The target is an AgmX/PglI C-terminal domain-containing protein from Myxococcota.

Target sequence: MRTLALSALLLALPLGASAQATEIQETLRQAHPAIRACVERSVAAGEQPADRVDVMTRIEPSGRVSEARVSRPEAHPRFARCVESAVERLRFPRQAEAVTVRFPLWTAPRH

Starting minibinder: LPPEARARFEKLIAEAEAKGTKRAREAVIAASIFMDMYEYYHYDEEYSDEEDIEYWFQYAEAFIEAEDDDEDDDAFFAKAFPPPQ

Structure prediction before any mutation:
Amino acid sequence: MRTLALSALLLALPLGASAQATEIQETLRQAHPAIRACVERSVAAGEQPADRVDVMTRIEPSGRVSEARVSRPEAHPRFARCVESAVERLRFPRQAEAVTVRFPLWTAPRH
Amino acid sequence: LPPEARARFEKLIAEAEAKGTKRAREAVIAASIFMDMYEYYHYDEEYSDEEDIEYWFQYAEAFIEAEDDDEDDDAFFAKAFPPPQ
Repeated sequence: MRTLALSALLLALPLGASAQATEIQETLRQAHPAIRACVERSVAAGEQPADRVDVMTRIEPSGRVSEARVSRPEAHPRFARCVESAVERLRFPRQAEAVTVRFPLWTAPRH
Repeated sequence: LPPEARARFEKLIAEAEAKGTKRAREAVIAASIFMDMYEYYHYDEEYSDEEDIEYWFQYAEAFIEAEDDDEDDDAFFAKAFPPPQ
């Protein structure tokens, strides 16, 4: 192991916005199976979640999620709670500051 | 993502990175994640949701234009969350 490699690891450089987005994207992809299961459970419960919903996620500097919301939660309360829980379980990399992320989910298959 | 839409988002991202405010950084993140999620769900490149693309472009653009010092995070989060009704 080279001393230069250890020195690079000790420098906590802030990420640029594009590199930060890549880390967040990769973490969000980990939730896709759980989110797909939320759609299936919602349909099995007799809900009709909208074809597209928005999810808003507040990520703290620690990488923990402090809040997750699905749009129009009253229309599909089980779906909304299920997705919010799946996102809240994610652990993102540390952030220099709190960041709010908003992203779409399409609940129906697209070709 | 249609190539022209991707070019629009990439230009917006470059402008936001140059501005360097917190909200511009959040816009870069939002635009980048939208493009990733779009590719994940729209694997047939002939199919496109132009209304969704335009909505998310305008959303990111509004974040770039916002001033960091004008709002705290809770106020900005509340404003940014309500869907169009």

Every gain, loss and tie described here is a computational estimate, and the structures too were predicted rather than measured.

## Variant 1: F34R and Y59F

F34R with Y59F underperformed the starting design in silico. On the binder's second helix, F34 had rested against target P104 and W106, while Y59 on the third helix lay along target R102. The variant could not be placed reliably, so its contacts are unknown, though a charged arginine plausibly suited that nonpolar patch poorly.

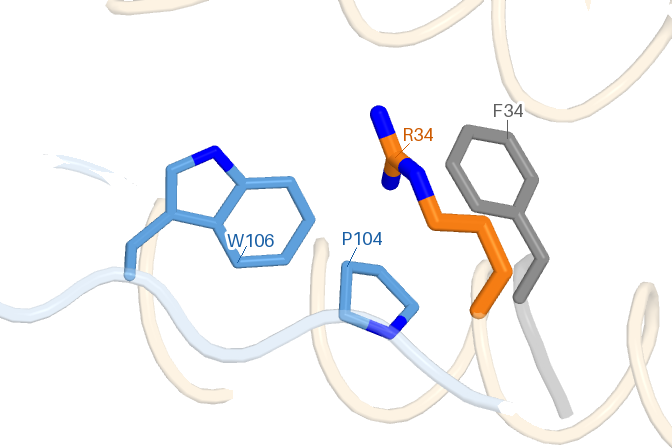
F34R beside target P104 and W106, with the old side chain in gray, the new one in orange and target residues in blue. Here and below, any dashes link polar atoms that lie close in one sampled model; only those that persist from model to model count as bonds in the text.

## Variant 2: Y38M and P83L

The calculation disfavored Y38M with P83L. Binder Y38 had leaned on target W106, which methionine only grazed, and binder H42 lost touch with that tryptophan too. Position 83, in the tail, had no lasting contact either way, so weaker coverage of W106 is the likelier cause.

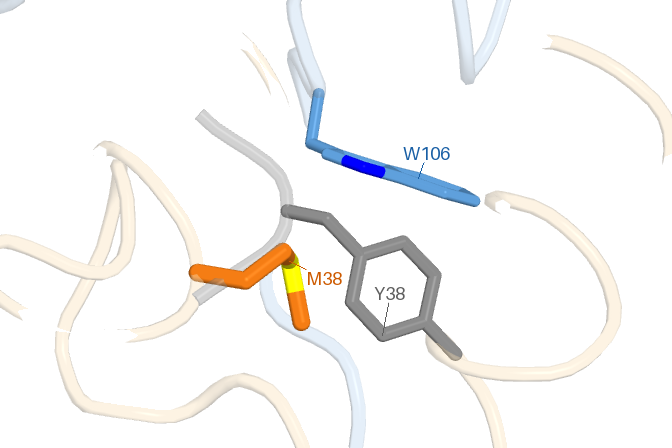
Y38M next to target W106.

## Variant 3: I13H and R25F

Pairing I13H with R25F ranked lower. Binder R25 had touched target A17 and formed a salt bridge with target E97. Phenylalanine settled against target Q20 and V99 instead, with no charge to keep that bridge. Position 13 on the first helix hardly reached the target as either residue.

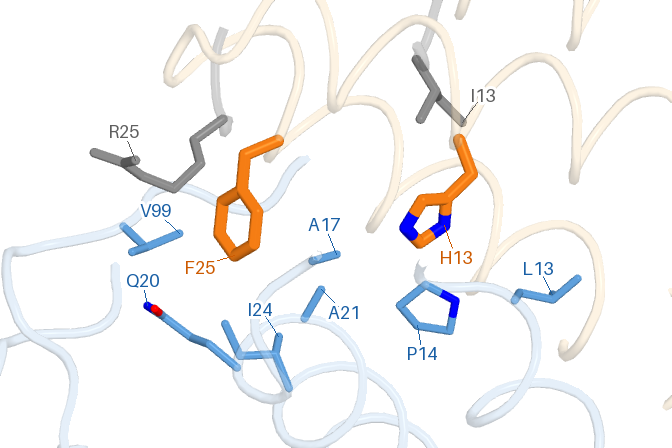
R25F and I13H near target A17, Q20 and V99.

## Variant 4: W56F and Y59L

W56F with Y59L ranked about level with the start, which remained the running best. Like the tryptophan, binder F56 covered target R102, F103 and P104, and L59 took over the tyrosine's contact with R102. Smaller hydrophobic side chains apparently sufficed along this target strand.

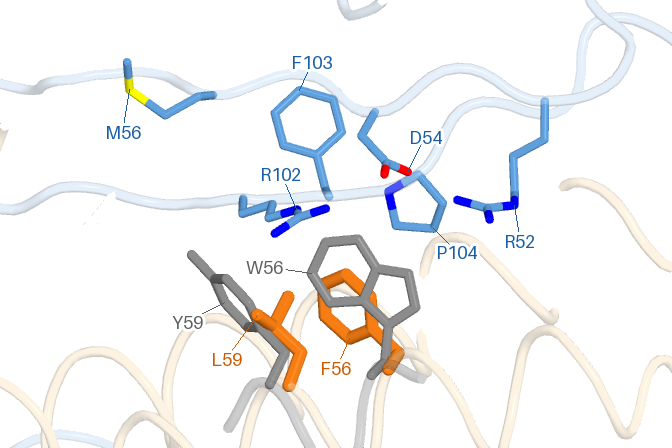
W56F and Y59L along target R102, F103 and P104.

## Variant 5: I29Y and D49E

I29Y and D49E together ranked far lower. Binder I29 had nestled among target Q20, A21 and V101, and D49, in a loop, had paired with target R110. No dependable binding arrangement emerged. Tyrosine may have been too bulky for the site, but the longer acid could also have contributed.

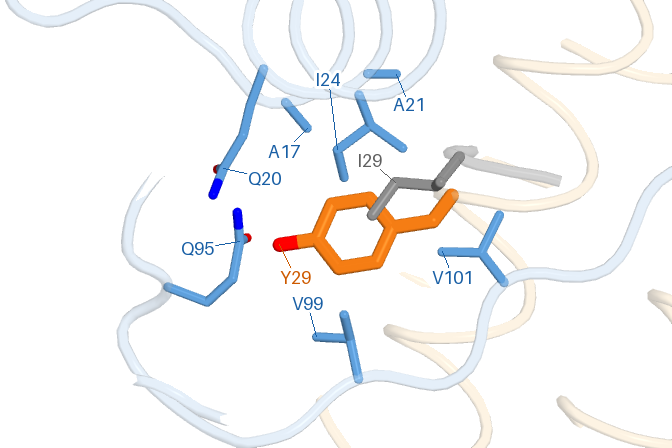
I29Y among target Q20, A21, I24 and V101.

## Variant 6: I33V and W56Y

I33V with W56Y outperformed the start in silico and became the running best. Binder Y56 kept the contacts with target R102, F103 and P104 and added a hydrogen bond to target D54, a plausible benefit of a ring tipped with a hydroxyl. The smaller V33 gave up target I24 but held L28 and F103, while binder M37 also reached L28.

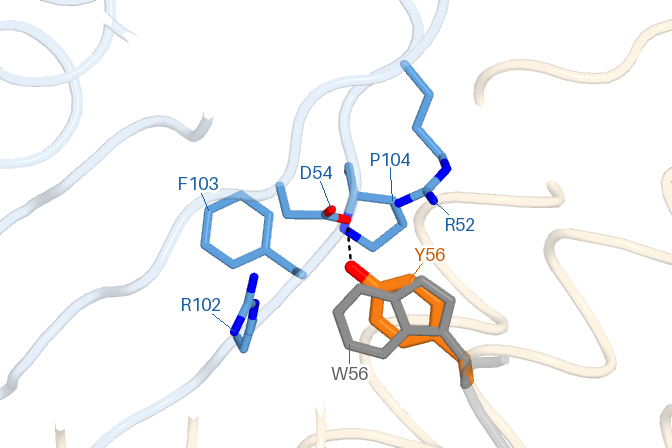
W56Y between target D54 and the R102 to P104 stretch.

## Variant 7: D36N and M37H

Against the new running best, D36N with M37H was disfavored. Neutral N36 still touched target Q25 but lost the salt bridge to target R29. Binder M37 had spanned target L28, H32, F103 and P104, whereas the more polar histidine retained only F103. Either loss could account for the drop.

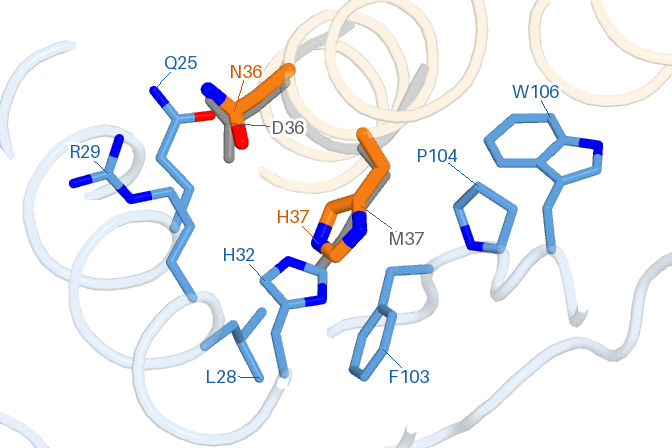
M37H and D36N facing target Q25, L28, R29, H32 and F103.

## Variant 8: D36E, M37G and D52E

The combination of D36E, M37G and D52E underperformed badly in silico, and its placement was too uncertain to read. Glycine removed the side chain that had filled the patch around target L28 and F103. Both acids kept their charge but grew longer, possibly disturbing binder D36's pairing with target R29 and binder D52's bonds to target R52 and W106.

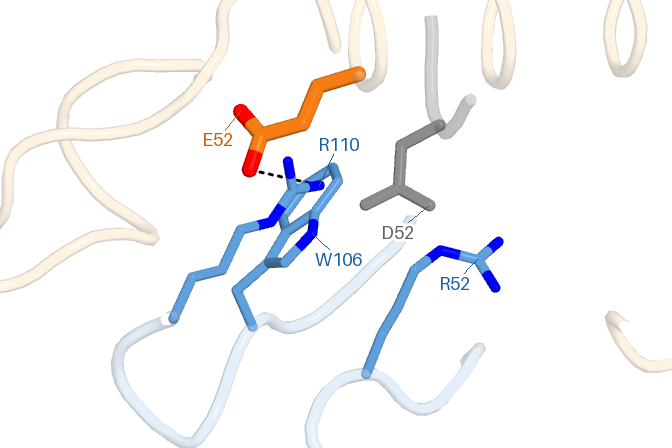
D52E near target R52, W106 and R110.

## Variant 9: E26Q and Y43E

E26Q with Y43E ranked higher, and both were carried forward. Binder Y43 had lain against target H111. Glutamate instead touched target P109 and made a backbone-to-backbone hydrogen bond with target R110, suggesting a better-seated binder loop. E26 had only brushed target V99 and T100, and Q26 made no lasting contact. Elsewhere, binder V33 traded target L28 for V101.

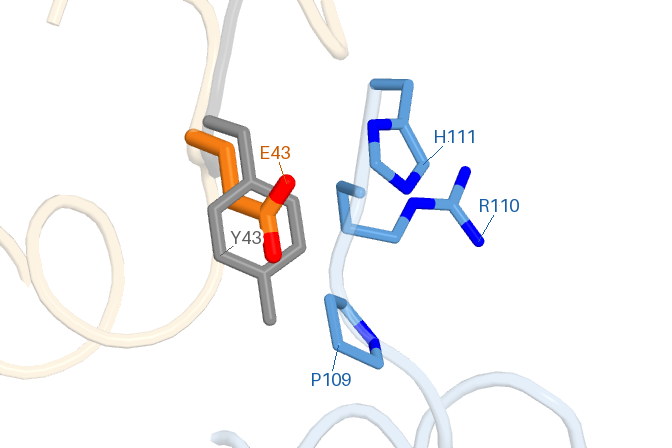
Y43E alongside target P109, R110 and H111.

## Variant 10: I29V and Y56K

The calculation strongly disfavored I29V with Y56K, and the binder shifted on the target. V29 kept target A21, I24 and V101 but lost Q20. K56 held only target P104, giving up D54, R102 and F103. A flexible positive side chain was probably a poor substitute for a ring beside the target's arginine.

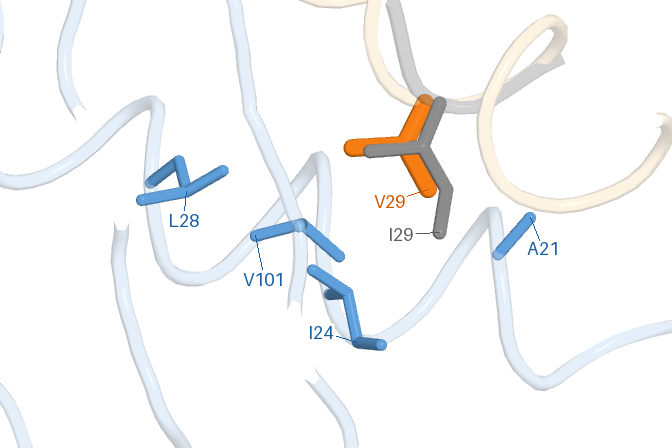
I29V near target A21, I24, L28 and V101, with the old binder laid onto the new pose.

## Variant 11: S32I and M37F

S32I with M37F left the ranking essentially unchanged, and neither was kept. Binder position 32 exchanged a backbone hydrogen bond to target Q25 for packing against target S18 and A21. F37 preserved methionine's contacts with target L28, H32 and F103, swapping P104 for L105, so this patch seemed to accept another large hydrophobe.

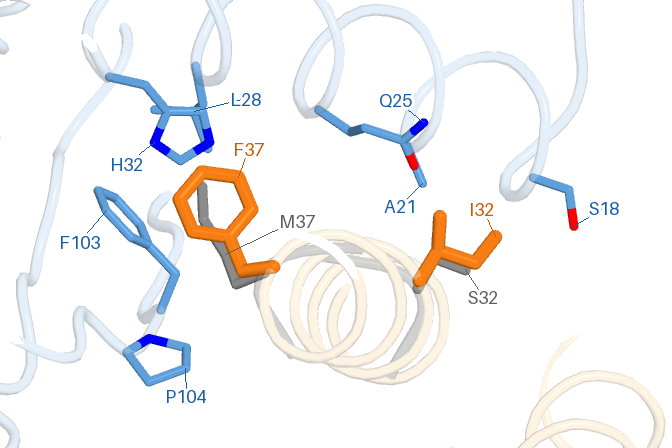
M37F and S32I facing target S18, A21, L28, H32 and F103.

## Variant 12: S32N and V33Y

S32N plus V33Y ranked much lower. Binder N32 touched target Q25 without the earlier hydrogen bond. Y33 left target V101 and extended across L28, H32, F103 and L105, while binder M37 lost L28 and the whole binder moved. The large ring may have crowded into its neighbor's space.

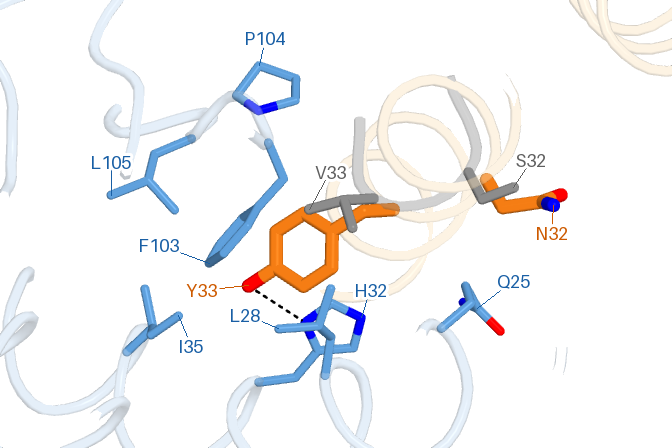
V33Y and S32N near target Q25, L28, H32 and F103, with the old binder laid onto the new pose.

## Variant 13: Y40E and Y41D

Y40E with Y41D underperformed by a wide margin in silico. Binder Y40 had touched target H32 and hydrogen-bonded to R36, while Y41 covered target H32, L105 and W106 and bonded to the R110 backbone. The acids formed salt bridges, E40 with target R29 and D41 with R110, but apparently these could not repay the lost aromatic surface.

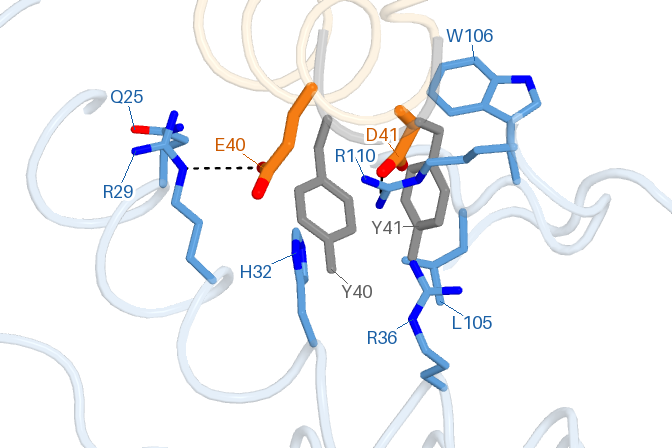
Y41D and Y40E among target R29, H32, R36, W106 and R110.

## Variant 14: R25I and Y56H

R25I and Y56H were heavily disfavored as a pair. Binder I25 still touched target A17 but could not make arginine's hydrogen bonds to target Q20 and the L15 backbone. H56 kept the bond to target D54 yet lost R102, F103 and P104, hinting that the bond is not enough without the packing.

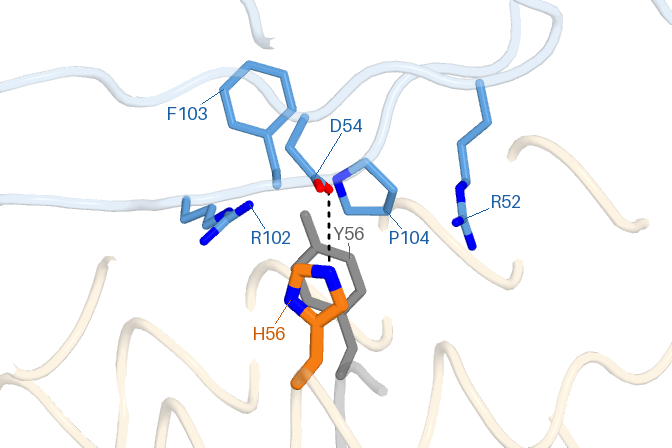
Y56H near target D54, R102, F103 and P104.

## Variant 15: E17Q, V33I and D52N

E17Q, V33I and D52N together ranked far below the running best, with no trustworthy model of the contacts. Binder E17 had hydrogen-bonded to target S18, and V33 had touched target V101 and F103. Since isoleucine had occupied position 33 at the start, the neutralized acids are likelier suspects, especially D52 with its salt bridge to target R52.

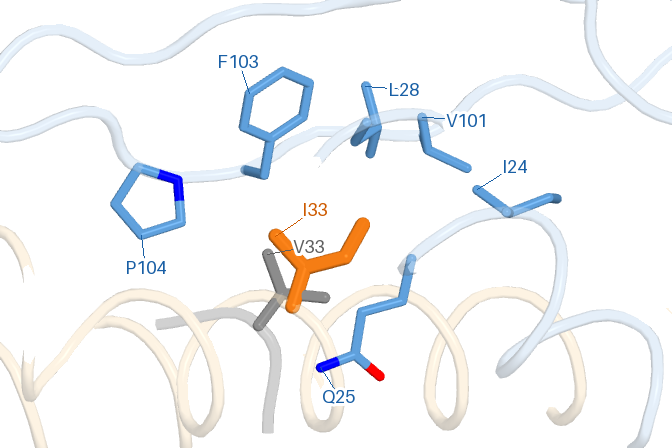
V33I near target I24, L28, V101 and F103.

## Variant 16: D36Q and Y41K

With D36Q and Y41K, the design fell sharply in the ranking. Binder Q36 hydrogen-bonded to target T22 but gave up the salt bridge to R29. K41 retained only target W106 from the tyrosine's broad footprint. Opposite charges at position 41 had now both appeared in poor variants, suggesting that the ring mattered.

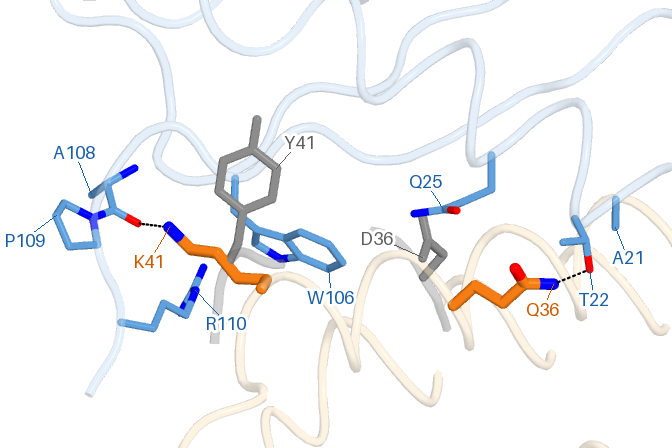
Y41K and D36Q near target T22, Q25, W106 and R110.

## Variant 17: S32I, I64L and F77E

The calculation favored S32I, I64L and F77E, and all three joined the running best. On the binder's fourth helix, F77 had touched target T100, whereas glutamate formed a salt bridge with target R102. I32 again met target S18 and A21, and position 64 stayed off the interface. Because S32I had earlier been part of a tie, the salt bridge is an appealing explanation, though it was not isolated.

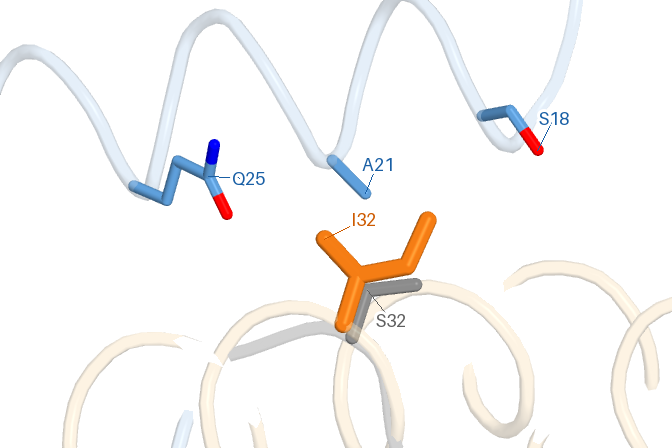
S32I beside target S18, A21 and Q25.

## Variant 18: F34Y, Y40G and F81M

F34Y, Y40G and F81M jointly ranked much lower. Binder Y34 kept phenylalanine's contact with target P104, while M81 lost a backbone hydrogen bond to target R102. G40 abandoned target H32 and R36, and binder M37 and Y41 also lost H32. Glycine, which tends to weaken helices, may have loosened this whole stretch.

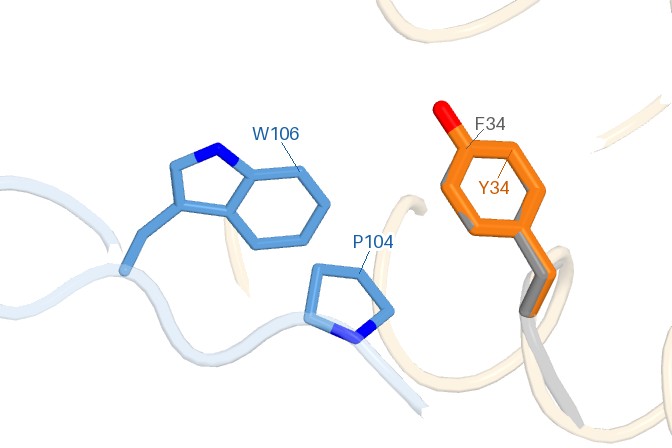
F34Y by target P104 and W106.

## Variant 19: D74I and F81L

D74I with F81L outperformed the running best in silico, and both were kept. Binder D74 had sat close to target E67, another negative charge. Isoleucine removed that likely repulsion and lay against target M56 and R58, while binder D72 gained a salt bridge to R58. The gain came despite binder positions 55 and 81 losing hydrogen bonds to target R102.

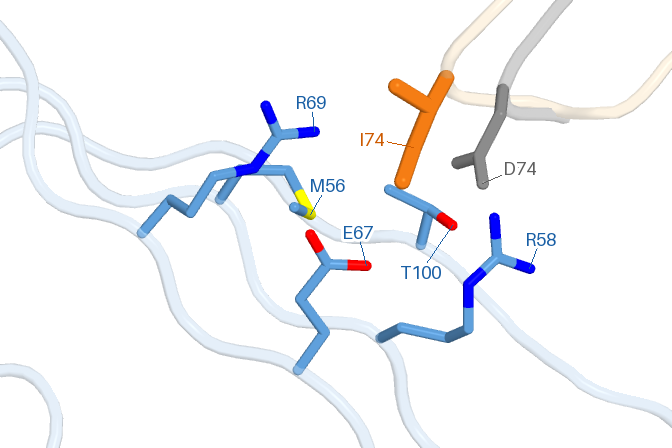
D74I near target M56, R58 and E67.

## The final design

Variant 19 was the overall best and ranked far above the start, with a confidently predicted interface. It carried E26Q, S32I, I33V, Y43E, W56Y, I64L, D74I, F77E and F81L.

Final sequence: LPPEARARFEKLIAEAEAKGTKRARQAVIAAIVFMDMYEYYHEDEEYSDEEDIEYYFQYAEAFLEAEDDDEDDIAFEAKALPPPQ

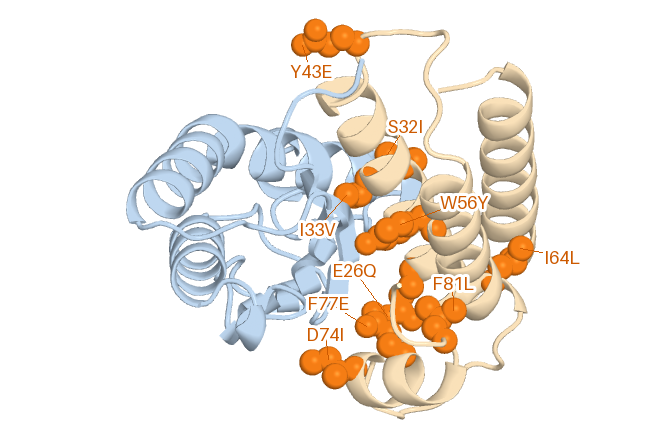
The final complex, with the target in pale blue, the binder in pale orange and side chains that differ from the start as orange spheres.

## What this target wants

Mutations always came in groups, so preferences at single positions are inferences. The predictions favor a hydrophobic face on the binder's second helix, reaching from target A21 and I24 to L28, H32 and F103. That means modest branched side chains at binder positions 29 and 33, with isoleucine accepted at 32, and methionine or phenylalanine at 37. They also favor keeping binder F34, Y38, Y40 and Y41 around target P104, W106 and H32. Position 56 calls for a large ring over target R102 to P104, with tyrosine also able to bond to target D54.

Around this core, the calculations favor binder acids facing target arginines: D36 with R29, D49 with R110, D52 with R52, D72 with R58 and E77 with R102. They also favor binder R25 for its polar contacts, glutamate at loop position 43, and a hydrophobe at 74, where an acid sat near target E67.

The modelled results argue against tyrosine at binder positions 29 or 33, glycine at 37 or 40, neutralizing D36 or D52, and replacing the rings at 34, 40, 41 or 56 with charged side chains, even where that buys a new salt bridge.